Q: The target is a protein glutaminase domain-containing protein from Candidatus Dojkabacteria: MPEIGAIDPSELAFTEITNVFQRYISRQGNRIDPDGIACKQHAMHLLESLEKRTNVSRFAYGKVTKANPEGDNLKHKGGGVYNFHYFVIATIGEDRYVLDPYLANRIDIPIRYETYLETAYENPEAVIFSTPQIPQNSRRTILY

The starting nanobody, numbered sequentially, is: EVQLVESGGGLVQAGGSLRLSCVASGIDIEDNIMAWYRQPPGNERDWVATITNEDAVLADSVKGRFTVSRDNAKNTLYLQMNSLEPEDTATYYCWDDDYQIWGQGTLVTVSS

In silico complex, binder last:
């Protein structure tokens, strides 16, 4: 079959997830809540939209929490102060990207995993990153 | 039964090294948030390090001297302590944040 131009599959995948992410932010109708209370729900809804509307890449949840449990809270540059925060991780080839709706007023594209903490937090040294495993049906139950 | 058991403590001279181990039983630590704390004699417990399945962060006082790691096949958390100083003298505890449990502790004494 003839191809329409030579498109790098990784660039196509990045464009697809970016379009879905930007559409998710735009179609919320309301700003993402400034207190971050619904961050897990937004991560779950965004991941569901990505799975339904793209053909490429793996998606997972990402979580940050306080590196020192008795230390400073996370100072998110989107305006919130949290004990923890959830978002989506997209993997394209060997590269990982963070999609964080709570940064949408500053950054509305995927952020490279390696730069996310410095990009998203005023106090990145107080933040530690993990990728929690959440079963599909437990994901819906846990959030509600 | 779920347990965390620390070992590897002892007497060491300043500038020396020790590796502490925390063996978990009854749970799988692979994806858990785990931490090391220490309690100097007569003082409050201090945070030393935290490790997740993605990252590790150490307290400023030990950065560059200590490292934290885990061996999932042995279900064991490690604290490698280099360039030890007398101020590192403490009982060291491991902590599993997911299960909210402590180990019994292992004493590290650093002599001048």
């Amino acid at each position: 079959m003839p191809e329409i131009g030579a498109i790098d599959p990784s660039e196509l995948a990045f464009t697809e997830i970016t379009n879905v992410f930007q559409r998710y932010i735009s179609r919320q109708g309301n700003r993402i809540d400034p207190d971050g209370i619904a961050c897990k729900q937004h991560a779950m809804h965004l991941l569901e939209s990505l799975e339904k509307r793209t053909n490429v890449s793996r998606f997972a949840y990402g979580k940050v929490t306080k590196a020192n449990p008795e230390g400073d809270n996370l100072k998110h540059k989107g305006g919130g102060v949290y004990n923890f925060h959830y978002f989506v991780i997209a993997t394209i080839g060997e590269d990982r990207y963070v999609l964080d709706p709570y940064l949408a007023n500053r950054i509305d594209i995927p952020i490279r995993y390696e730069t996310y903490l410095e990009t998203a937090y005023e106090n990145p040294e107080a933040v530690i990153f993990s990728t929690p495993q959440i079963p599909q049906n437990s994901r819906r139950t846990i959030l509600y | 039964e779920v347990q965390l058991v620390e070992s590897g403590g002892g007497l060491v001279q300043a500038g020396g090294s020790l590796r502490l181990s925390c063996v978990a039983s009854g749970i799988d630590i692979e994806d858990n948030i785990m931490a090391w704390y220490r309690q100097p004699p007569g003082n409050e417990r201090d945070w030393v390090a935290t490790i997740t399945n993605e990252d590790a962060v150490l307290a400023d006082s030990v950065k560059g001297r200590f490292t934290v790691s885990r061996d999932n096949a042995k279900n064991t958390l490690y604290l490698q302590m280099n360039s030890l100083e007398p101020e590192d003298t403490a009982t060291y505890y491991c902590w599993d944040d997911d299960y909210q449990i402590w180990g019994q502790g292992t004493l590290v004494t650093v002599s001048s």

A: All structures and binding effects here are computed predictions, not experimental findings.

Q: The binder's Val57, in CDR2, rests against target Ala67 and Ile128. Does V57K improve binding?

A: Yes, predicted binding improves, and this mutant becomes the working design. Lys57 keeps both contacts and hydrogen-bonds to the target backbone at Pro124 and Val127, while binder Lys63 gains a salt bridge to target Glu125. Lysine's long stem probably preserves the packing while its amine reaches backbone carbonyls.

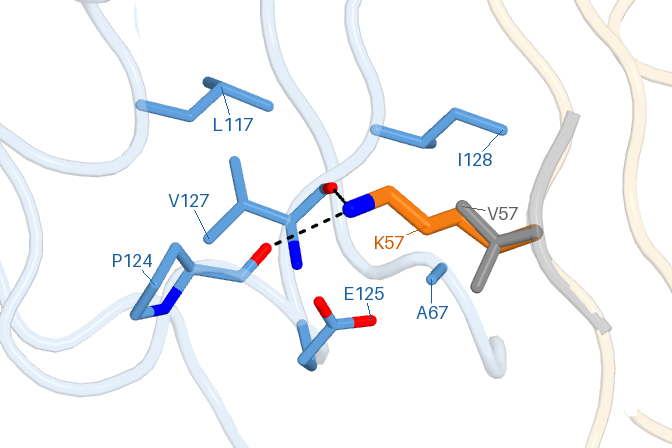
V57K, with the old side chain gray, the new one orange, and target residues including Ala67, Pro124, Val127 and Ile128 blue. Throughout, dashed lines are the polar contacts of just the one model drawn; the discussion ignores those that don't recur across predictions.

Q: Binder Thr50 hydrogen-bonds to the target's Ala67 backbone and touches Ile128. Does T50D strengthen or weaken binding?

A: It is predicted to weaken it greatly. No reliable bound arrangement emerges, perhaps because burying a charge beside that backbone is costly.

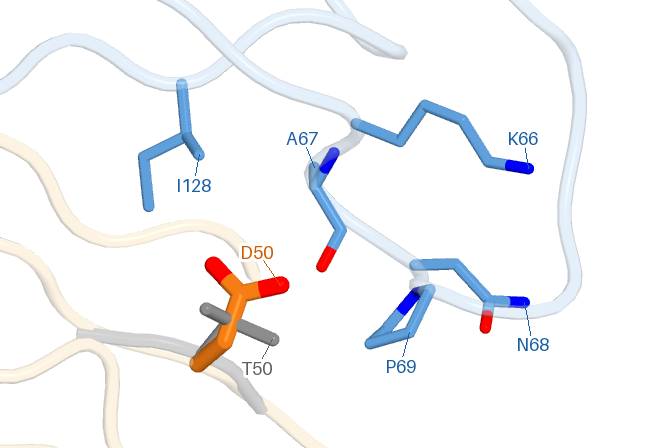
T50D overlaid on the earlier pose, near target Ala67 and Ile128.

Q: Binder Thr52 lies against target Ile128, Phe129 and Ser130, hydrogen-bonding to the Phe129 backbone. Is T52V worth making?

A: Probably not; predicted binding falls steeply, and the binder's placement becomes uncertain. Valine has threonine's shape without its hydroxyl, which suggests the hydrogen bond matters.

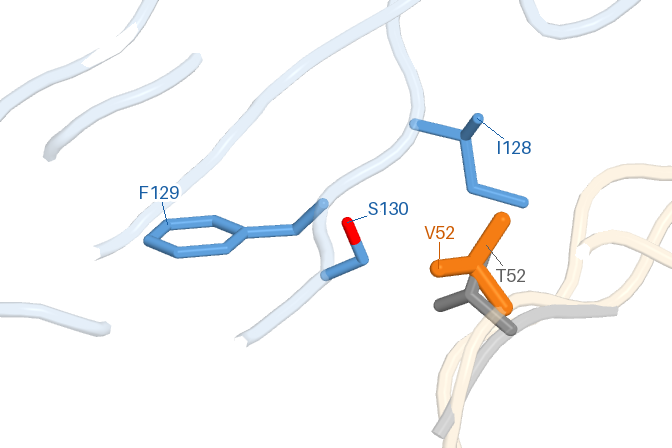
T52V beside target Ile128, Phe129 and Ser130.

Q: Does T50Q, putting a neutral amide where the binder meets target Ala67 and Ile128, make it less effective?

A: Yes, far less effective in the prediction, with no dependable complex. Glutamine can hydrogen-bond but may be too long for this spot.

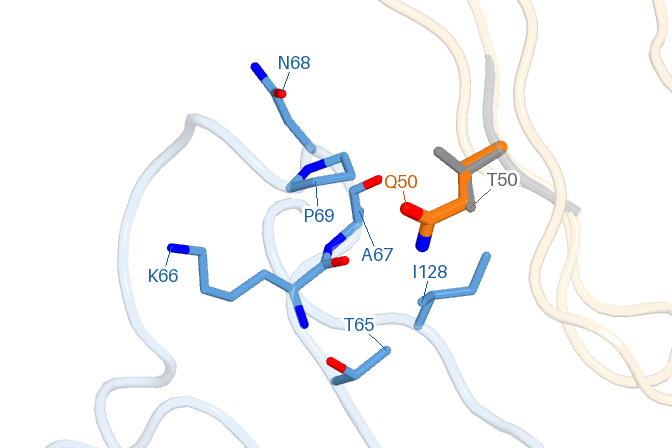
T50Q overlaid on the earlier pose, near target Ala67, Asn68 and Ile128.

Q: T52R replaces the binder threonine lying along target residues Ile128 to Ser130. Does it reduce affinity?

A: Yes, predicted affinity drops sharply. The new contacts are unresolved, but arginine is probably too bulky to sit so near the backbone.

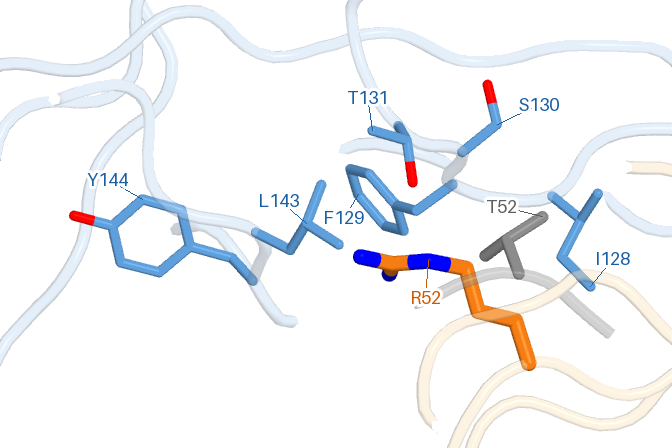
T52R with target Ile128 to Thr131, Leu143 and Tyr144.

Q: Binder Asp55 touches target Ile128 and Phe129. How does D55E change affinity?

A: It is predicted to raise it, so the change joins V57K in the working design. Glu55 retains both contacts and adds a hydrogen bond to the target's Phe129 backbone. The extra methylene likely supplies the reach.

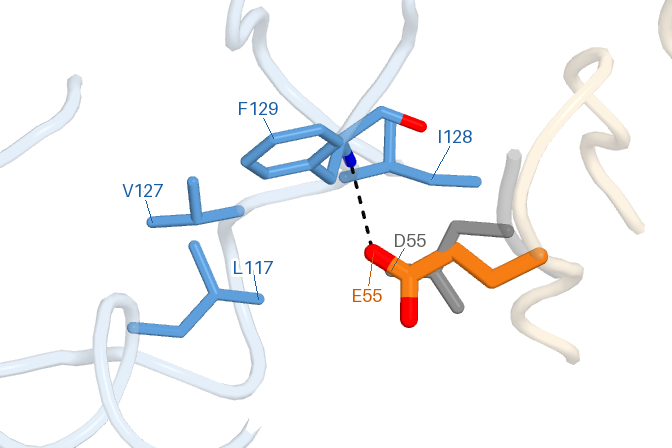
D55E beside target Ile128 and Phe129.

Q: Binder Thr52 still bonds to the target's Phe129 backbone. Does T52N improve on the working design?

A: No, predicted binding declines severely, leaving no trustworthy placement. Polarity alone seems insufficient; the exact position of threonine's hydroxyl may count.

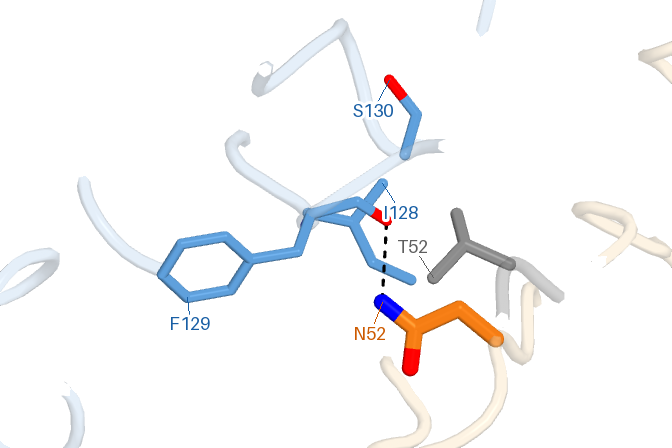
T52N beside target Ile128, Phe129 and Ser130.

Q: T50V puts a similar shape where the binder bonds to target Ala67 and touches Ile128. Is binding stronger or weaker?

A: It is predicted to be much weaker. Val50 touches both residues but lacks the backbone hydrogen bond, and binder Lys57 loses contact with target Ala67. Packing apparently cannot replace the hydroxyl.

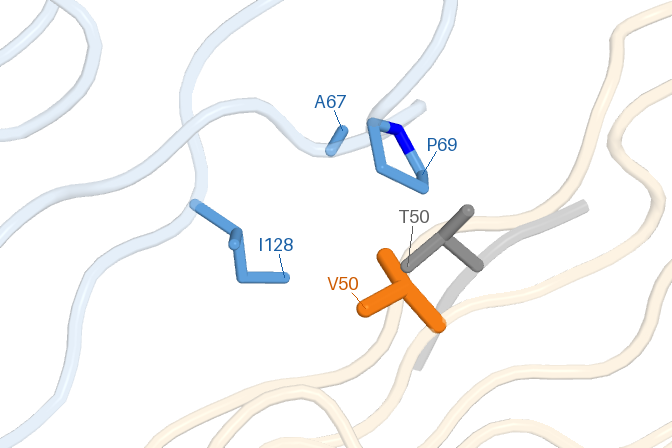
T50V among target Ala67, Pro69 and Ile128.

Q: Binder Glu55 contacts target Ile128 and bonds to the Phe129 backbone. Is E55Q worthwhile?

A: Not for binding; little difference is expected, so Glu55 stays. Glutamine makes the same contacts, suggesting that length and hydrogen bonding matter more than negative charge.

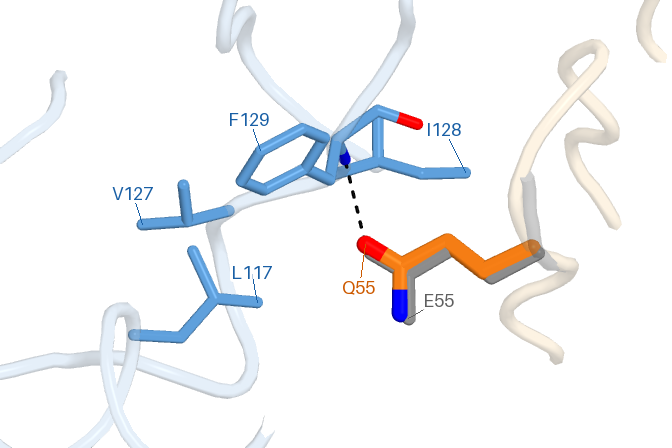
E55Q beside target Ile128 and Phe129.

Q: Binder Ile51 only grazes target Ile128, while binder Asn53 hydrogen-bonds to target Thr131 at its side chain and backbone. Do I51T and N53I together make the binder less effective?

A: Yes, modelled binding is weaker. Thr51 makes no lasting contact, Ile53 merely brushes target Thr131, and binder Glu54 loses its bond to that residue. Elsewhere, binder Tyr37 gains a hydrogen bond to target Asn68, while binder Trp47 loses one to target Ala67. The lost Thr131 bonds may be responsible, but this mutant cannot separate the two changes.

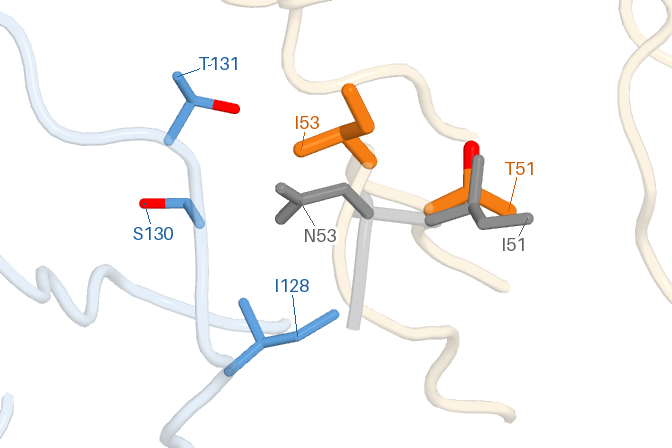
I51T and N53I with target Ile128, Ser130 and Thr131.

Q: Binder Glu54 forms a salt bridge with target Arg96 and hydrogen bonds with Tyr113 and Thr131; binder Thr50 holds the target's Ala67 backbone. Does T50Y with E54D reduce affinity?

A: Yes, a large loss is predicted, with no clear binding arrangement. Earlier results make the loss of Thr50 a plausible cause, though the shorter Asp54 could contribute.

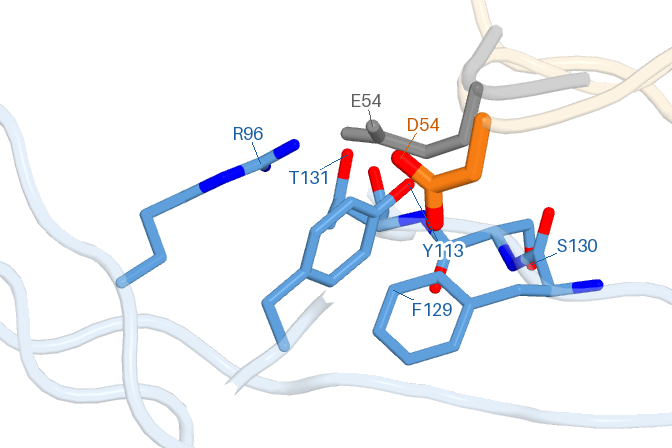
E54D overlaid on the earlier pose, near target Arg96, Tyr113 and Thr131.

Q: How does N53Y alone, replacing the binder asparagine bonded to target Thr131, change affinity?

A: It probably lowers it, according to the prediction. Tyr53 hardly reaches Thr131, and binder Glu54 and Trp47 again lose hydrogen bonds. New contacts from binder Tyr37 and Asp97 to the target's Asn68 to Glu70 loop apparently do not compensate.

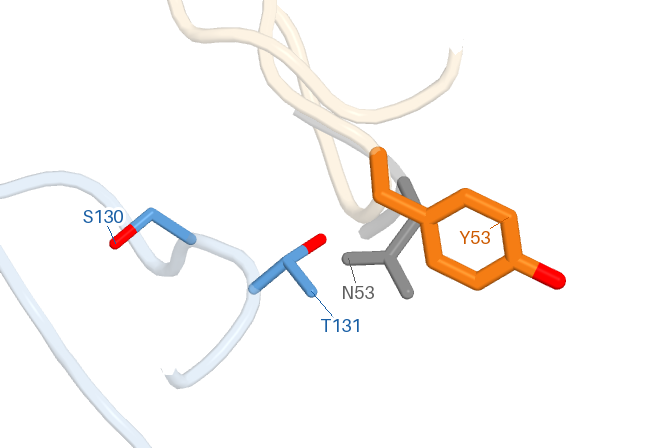
N53Y beside target Ser130 and Thr131.

Q: E55K reverses the charge of the binder residue bonded to the target's Phe129 backbone. Does binding improve?

A: No, predicted binding declines. Lys55 touches target Tyr113, Ile128 and Phe129 but makes no backbone bond, and binder Asn53 loses a bond to target Thr131. The missing backbone bond could explain why lysine, like aspartate, trails glutamate and glutamine.

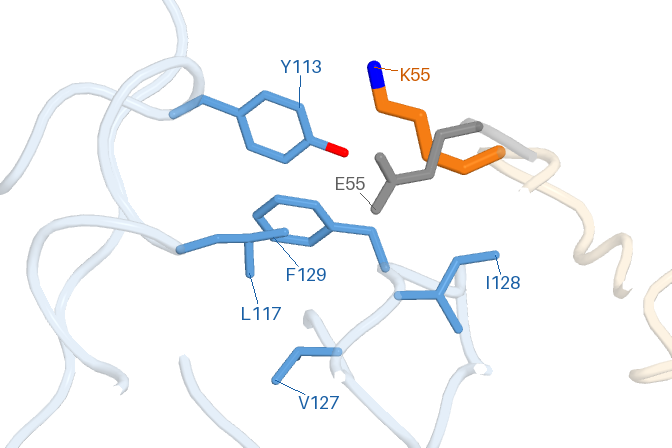
E55K with target Tyr113, Ile128 and Phe129.

Q: Binder Glu54 bonds to target Arg96, Tyr113 and Thr131 and lies against Phe129 and Ser130. Binder Tyr99, in CDR3, has no consistent contact. Does E54I with Y99N strengthen or weaken binding?

A: The pair is predicted to strengthen it, and both enter the working design. Ile54 keeps the packing against Phe129 and Ser130 but gives up the polar bonds, while Asn99 has no stable partner. Binder Tyr37 shifts from target Pro69 to hydrogen-bond with Asn68 and the Glu70 backbone, and binder Trp47 and Asn53 lose bonds to the target backbone. These contacts do not readily explain the gain, and neither change can be credited alone.

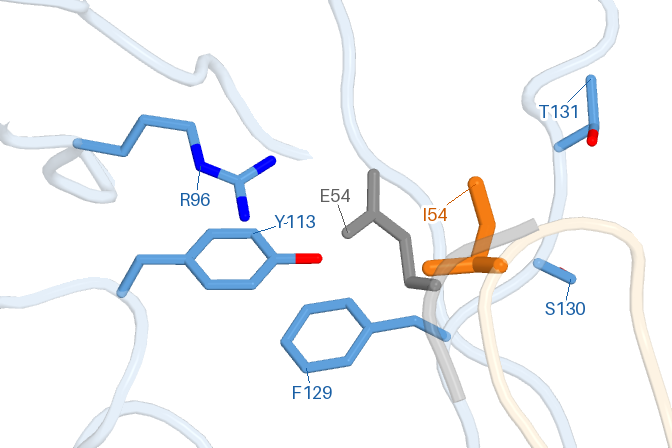
E54I with target Arg96, Tyr113, Phe129, Ser130 and Thr131.

Q: Binder Thr52 and Glu55 both bond to the target's Phe129 backbone. Is T52P with E55L worth trying?

A: Probably not; predicted binding falls heavily, and no convincing complex forms. Neither new side chain can hydrogen-bond, and proline may distort the loop, but their separate effects are unknown.

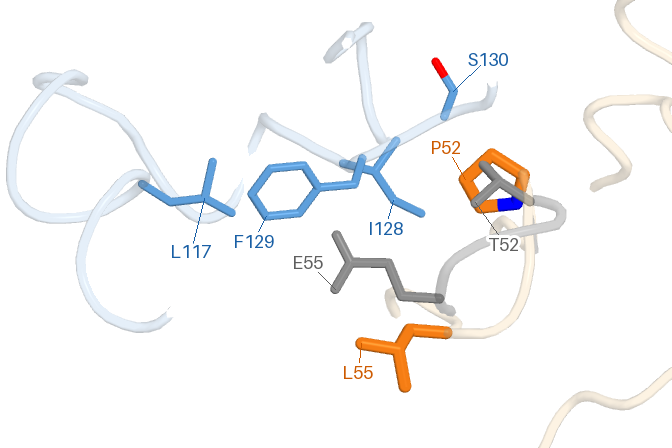
T52P and E55L overlaid on the earlier pose, near target Ile128, Phe129 and Ser130.

Q: In the updated working design, Thr50 still bonds to target Ala67 and touches Ile128. Does T50V make this binder less effective?

A: Yes, predicted binding is again far weaker. Val50 only touches Ala67, and binder Lys57 loses packing against target Ala67 and Val127. The hydroxyl may help seat neighboring residues too.

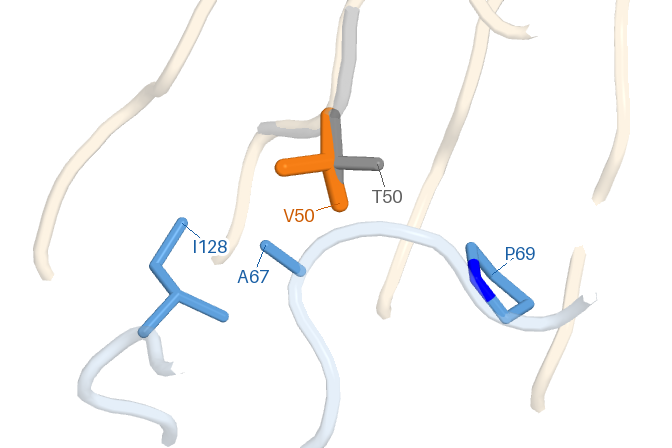
T50V with target Ala67, Pro69 and Ile128.

Q: Which design is best overall?

A: The one carrying E54I, D55E, V57K and Y99N, predicted to bind far better than the start: EVQLVESGGGLVQAGGSLRLSCVASGIDIEDNIMAWYRQPPGNERDWVATITNIEAKLADSVKGRFTVSRDNAKNTLYLQMNSLEPEDTATYYCWDDDNQIWGQGTLVTVSS

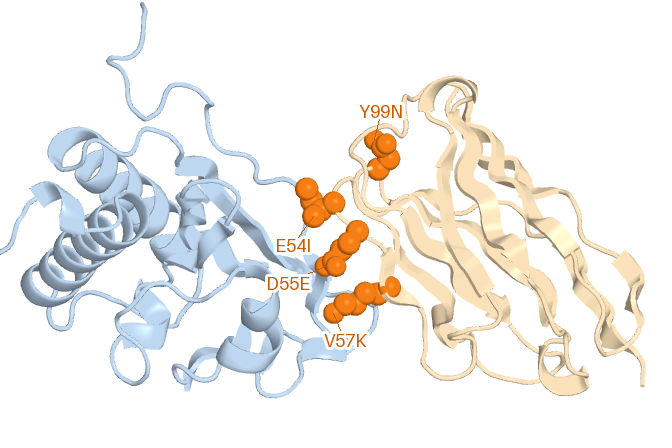
The final complex, with the target pale blue, the binder pale orange and changed side chains as orange spheres.

Q: What does this target want from a binder?

A: The predictions favor CDR2 side chains that hydrogen-bond to the target's backbone while packing around its Ile128. That means threonines at binder positions 50 and 52, facing target Ala67 and Phe129; glutamate or glutamine at 55, also reaching Phe129; and lysine at 57, reaching target Pro124 and Val127. Binder Ile54 is favored at least alongside Asn99. The binder's framework Tyr37, Arg45 and Trp47 and CDR3 Trp95 and Asp97 cover the target's Ala67 to Glu70 loop, though their alternatives are untested.

The predictions argue most strongly against replacing either threonine, even with similarly shaped valine. They also disfavor lysine at 55 and exchanging the binder's Asn53 for a bulky, largely nonpolar side chain.